Client: What is the target, and where is its site?

Consultant: It is a DUF3887 domain-containing protein from Bacillaceae, possibly just one domain. The site includes a strand near its C-terminus and neighboring helices. All structures and outcomes here are computed, with no experimental confirmation.

Client: Here are the sequences.

Target: MLLLLLSACGGTKVDEETSEKMIQQAEGVVQLLNDQQYEELVETFDSTLKKELTEERLKEIEPILEESGDLEKFEKSSVEEKDGHYIVVLVAKHANDQRIFTVTINKSNQVSGLFVK

Starting binder: MFSEEQKEIIEAIEEFLRSLGLTKSLKKKINPNNYDYESEDFRLRYRKFDDGSQTAFFSLFSDKDFFFFFSFKNKEAFIDMLRFVQRLIREENQ

In silico complex, binder last:
């Protein structure tokens, strides 16, 4: 069910090599987020996203993310390309909950979006 | 004073909120480059910067919080993102 929602972005399929690279990159971004390495995390953002998602803002959402407990593994992933961006969806198992992270990555390998459910 | 593009973005935001039932006690502040919407159930902020780049922030206050931060350069990307999020949230509530 959630996988069908994740595939409903209207994007196109990405070749396997590119998908693996984008998944690894997105997993790294989520690991930085969950490990609270905010300075390093912000360095992955495009310049526009840096204006909105600052270290201060990341600290404000930290308690929300901590409720799920430690990140344990990524259970499922998908990659689509739309409007010049890669859209990577990761289903993550945490100690207390399941989270869905969506990381959008531009063609310069910078993060342009972060969605957390 | 608002361009057609700005009107389309505003309507897309307001349709997004209506589709999620987020209209009760809604407060909004709409300026040419800054659209702020909030209630005790959510917050949504849209910004357009002088270089034409745009950001959006949304946070839904529920038992299991949902939020996003997104940068984009055109309205189609924003509208597509809102539709994606709308489907994701609505399917969870069913």
């Amino acid at each position: 069910m959630l996988l069908l929602l994740l595939s409903a972005c209207g994007g196109t399929k990405v070749d396997e090599e590119t998908s693996e690279k984008m998944i690894q990159q997105a997993e790294g971004v989520v690991q930085l987020l969950n490990d609270q390495q905010y300075e390093e995390l912000v360095e992955t953002f495009d310049s526009t996203l840096k204006k909105e998602l600052t270290e201060e803002r990341l600290k404000e959402i930290e308690p929300i993310l901590e409720e799920s407990g430690d990140l344990e593994k990524f259970e499922k992933s998908s990659v689509e390309e739309k409007d010049g961006h890669y859209i990577v969806v990761l289903v993550a198992k945490h100690a207390n909950d399941q989270r869905i992270f969506t990381v959008t990555i531009n063609k310069s390998n910078q993060v342009s979006g972060l969605f957390v459910k | 004073m608002f361009s057609e593009e700005q009107k389309e973005i505003i309507e897309a935001i307001e349709e997004f909120l209506r589709s999620l039932g987020l209209t009760k006690s809604l407060k909004k502040k709409i300026n040419p480059n800054n659209y702020d919407y909030e209630s005790e159930d959510f917050r949504l902020r849209y910004r357009k910067f002088d270089d034409g780049s745009q950001t959006a922030f949304f946070s839904l206050f529920s038992d299991k919080d949902f939020f996003f931060f997104f940068s984009f350069k055109n309205k189609e990307a924003f509208i597509d993102m809102l539709r994606f999020v709308q489907r994701l949230i609505r399917e969870e509530n069913q």

How do they meet?

Consultant: The binder's fifth strand pairs with target S112, L114 and V116, while its second helix lies against target F115 and K82. Each trial mutates the working design, the best binder so far, and is compared with it.

Client: What happens with D51→Y and K64→E?

Consultant: The binder is far less likely to bind, by the model. The original residues form salt bridges with target K51 and D97. Losing either could matter, but the variant has no reliable pose to inspect.

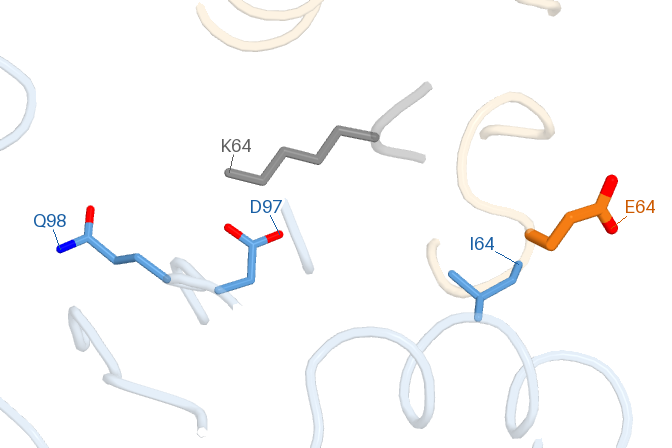
K64→E, overlaid on the earlier pose near target I64, D97 and Q98, with the old side chain gray, the new orange and target residues blue. Dashes in these pictures mark polar contacts in a single prediction; the text goes by what most predictions agree on, which may be fewer bonds.

Client: And F66→Y with D80→S?

Consultant: Predicted binding becomes much less likely. Tyrosine touches target F115 instead of V116, and serine gives up the salt bridge to target K82. Either could be responsible.

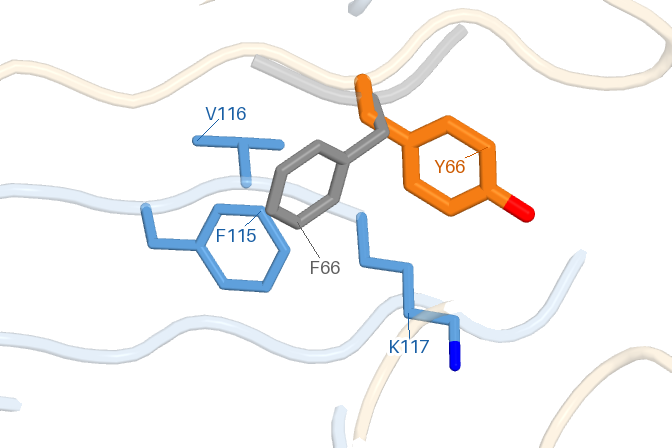
F66→Y beside target F115, V116 and K117.

Client: What about E92→K?

Consultant: By the model, binding is far less likely. Lysine still touches target K117, but a salt bridge becomes a meeting of positive charges, probably an unfavorable one.

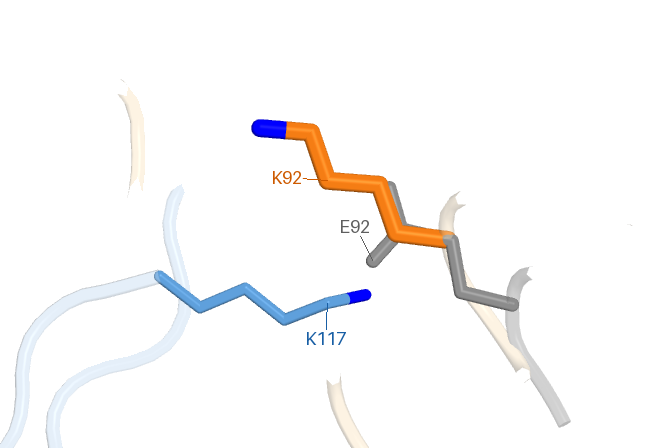
E92→K beside target K117.

Client: F67→L with F70→A?

Consultant: The model finds this more likely to bind, so it becomes the working design. Leucine keeps target I61 and V116 and trades L65 for I64. Alanine only grazes target F115, where phenylalanine rested. Less bulk may seat the strand better, though this trial cannot divide the credit.

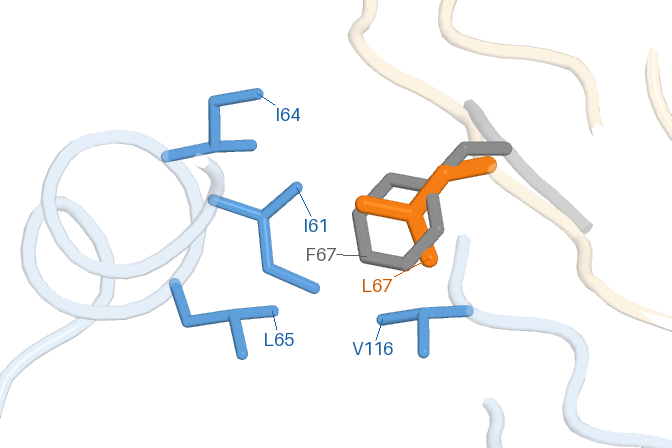
F67→L among target I61, I64, L65 and V116.

Client: How about F49→A and F69→M?

Consultant: Binding is much less likely in the model. Alanine loses target K51, methionine keeps target L53 but loses R57 and I61, and the pose shifts. Both remove a ring that may help position the binder.

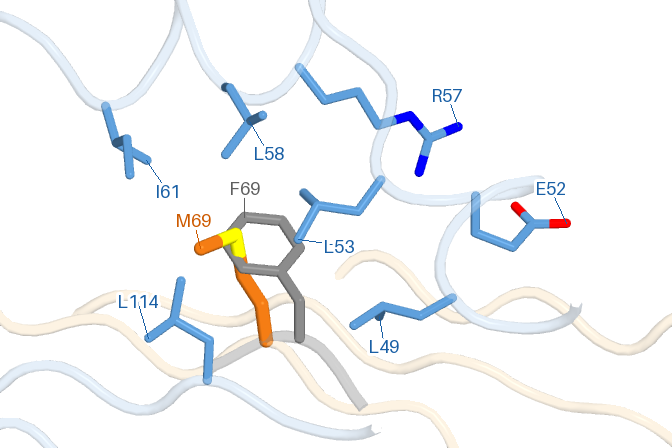
F69→M near target L53, R57, I61 and L114.

Client: F57→R and E76→K?

Consultant: This pair is more likely to bind, by the model, and is carried forward. Arginine adds a salt bridge to target E52, despite sitting near the target's own R57. Lysine bridges to target D83, where glutamate had no steady contact. Either charge pairing could explain the gain.

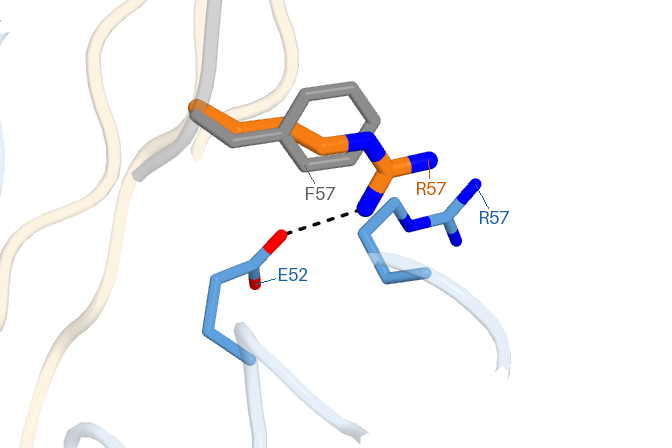
Binder F57→R beside target E52 and R57.

Client: What do F61→L and F69→L do?

Consultant: They make predicted binding far less likely, leaving no dependable pose. Binder F61 had no steady target contact, whereas F69 lay against target L53, R57 and I61. That suggests F69 matters, though F61 might support the fold.

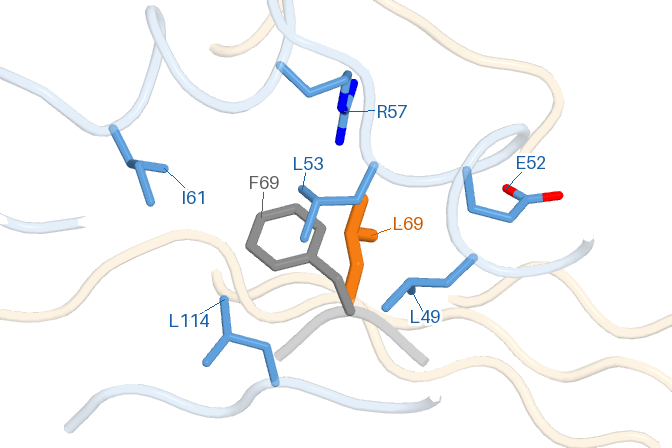
F69→L near target L53, R57 and I61.

Client: And F66→V with F69→M?

Consultant: The model rates binding much less likely. Valine keeps target K117 but loses V116, and methionine again misses target R57 and I61. Both seem to cover less of the hydrophobic surface.

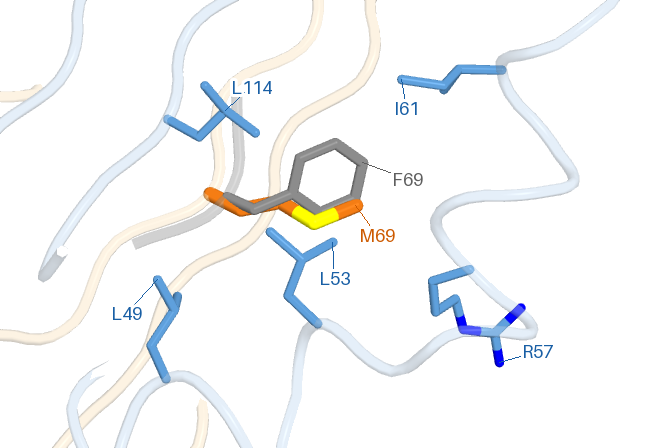
F69→M with target L49, L53, R57, I61 and L114.

Client: K76→R with R87→H?

Consultant: The binder is about as likely to bind, by the model, and the working design stays. Position 76 loses its bridge to target D83, and histidine drops a hydrogen bond to target A8's backbone. Those links may be dispensable, or offset by binder F84 newly touching target L6.

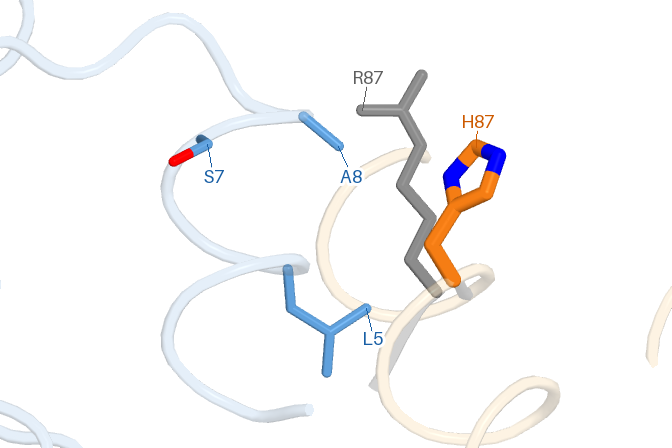
R87→H near target L5, S7 and A8.

Client: What if L67→F restores that ring?

Consultant: Predicted binding is less likely. Phenylalanine adds target L65 and V116, but binder T55 loses its hydrogen bond to target E52, and binder F69 loses target R57. The larger residue may disturb the fit, which supports leucine's part in the earlier gain.

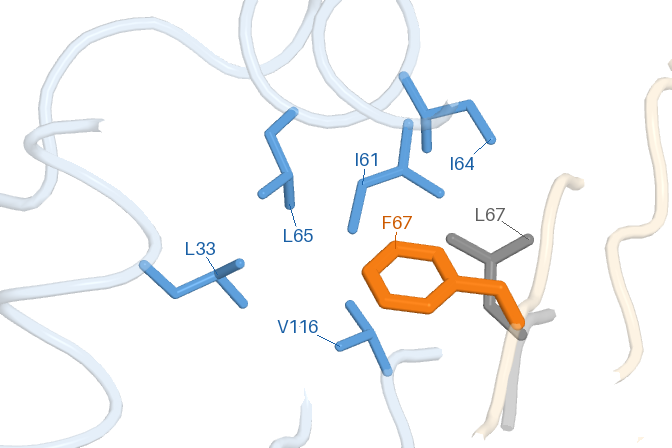
L67→F among target I61, I64, L65 and V116.

Client: F68→Y?

Consultant: It is far less likely to bind, by the model. Both rings rest on target F115, so local contacts do not explain the drop. Perhaps the added hydroxyl is costly to bury.

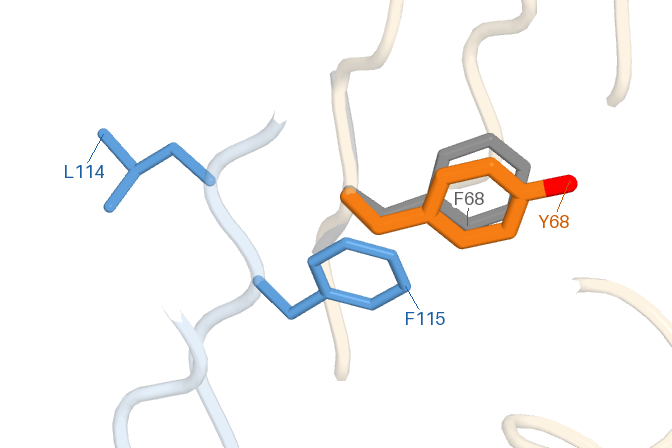
F68→Y beside target L114 and F115.

Client: How do F69→L and L88→M fare?

Consultant: The model makes binding much less likely. Position 88 keeps its backbone hydrogen bond to target K117, while leucine at 69 loses target R57 and I61. Phenylalanine's reach looks important, although every replacement comes with another mutation.

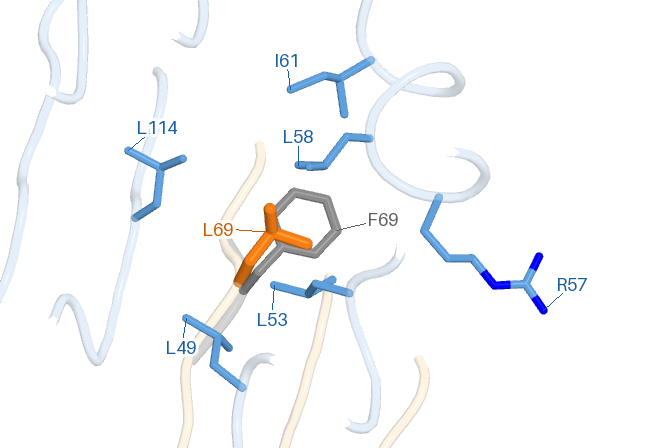
F69→L near target L53, R57, I61 and L114.

Client: And E91→F?

Consultant: This is more likely to bind, by the model, and joins the working design. Glutamate only brushed target L5; phenylalanine nestles against target M1, L2, L5 and I100, and its backbone hydrogen-bonds to K117. Covering that hydrophobic patch apparently outweighs losing binder E92's salt bridge.

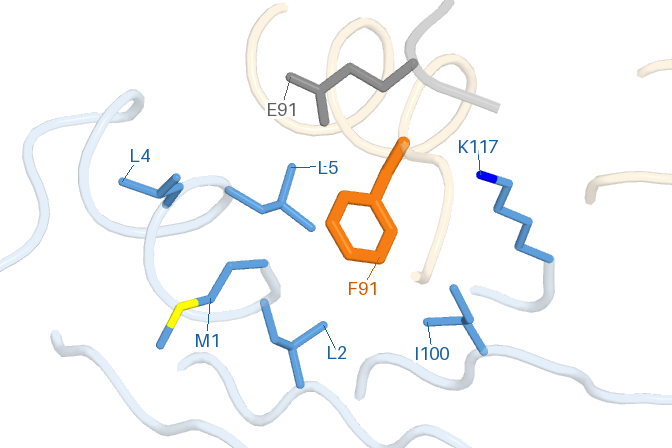
E91→F among target M1, L2, L5, I100 and K117.

Client: What about S71→T?

Consultant: Binding is less likely in the model. Threonine keeps serine's contacts with target D46, T48, L49 and S112, but binder K64 and D65 lose contacts with target R99. The extra methyl may nudge the strand.

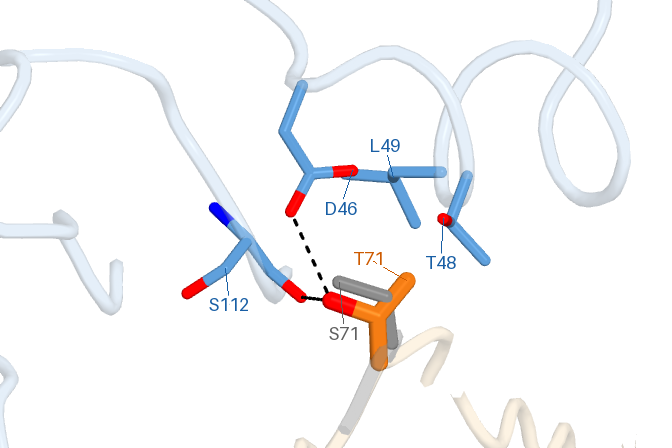
S71→T among target D46, T48, L49 and S112.

Client: F66→Y with F84→H?

Consultant: Together they are far less likely to bind, by the model. Tyrosine again loses target V116. Binder F84 lay against target L5, C9, I87 and T102, whereas histidine merely skims A8 and C9. Added polarity at either position could be to blame.

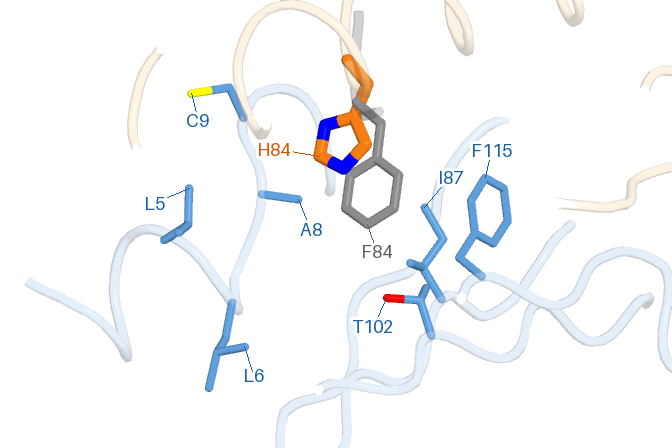
F84→H near target L5, A8, C9, I87 and T102.

Client: F68→Y with K73→E?

Consultant: Predicted binding is much less likely. Tyrosine stays on target F115, and position 73 goes from no steady contact to grazing target H85. F68→Y was already costly alone, so it probably suffices here.

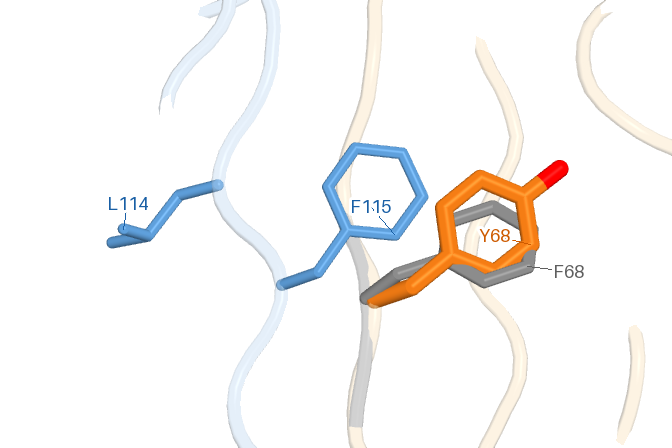
F68→Y next to target L114 and F115.

Client: Which design is best overall?

Consultant: The one carrying F57→R, F67→L, F70→A, E76→K and E91→F. It has a confidently predicted interface and, by the model, is far more likely to bind than the start.

Final binder: MFSEEQKEIIEAIEEFLRSLGLTKSLKKKINPNNYDYESEDFRLRYRKFDDGSQTARFSLFSDKDFLFFASFKNKKAFIDMLRFVQRLIRFENQ

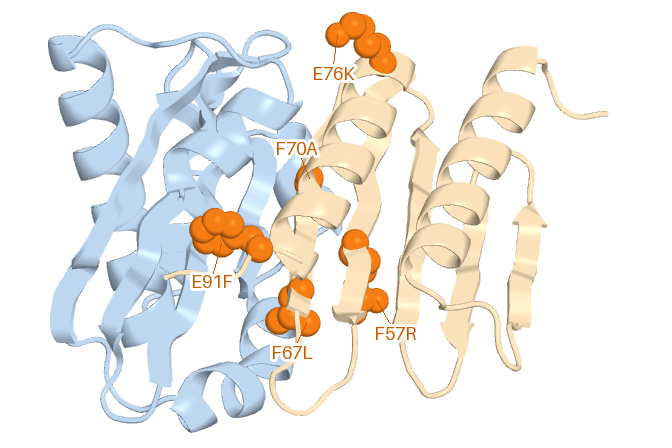
The final complex, target pale blue and binder pale orange, with changed side chains as orange spheres.

Client: So what does this target want?

Consultant: The predictions favor a strand paired with target S112, L114 and V116. Along it, they prefer leucine at binder 67, serine at 71 and phenylalanine at 68, against target F115. Phenylalanine probably also belongs at 66 and at 69, where it spans target L53, R57 and I61. Target L5's hydrophobic surroundings suit phenylalanine at binder 91, and probably 84.

Around that core, they lean toward complementary charges, such as binder R57 facing target E52, though these are not tested singly. They disfavor tyrosine at binder 68, extra bulk at 67 or 71, lysine at 92 beside target K117 and, less certainly, giving up the phenylalanines at 66, 69 or 84.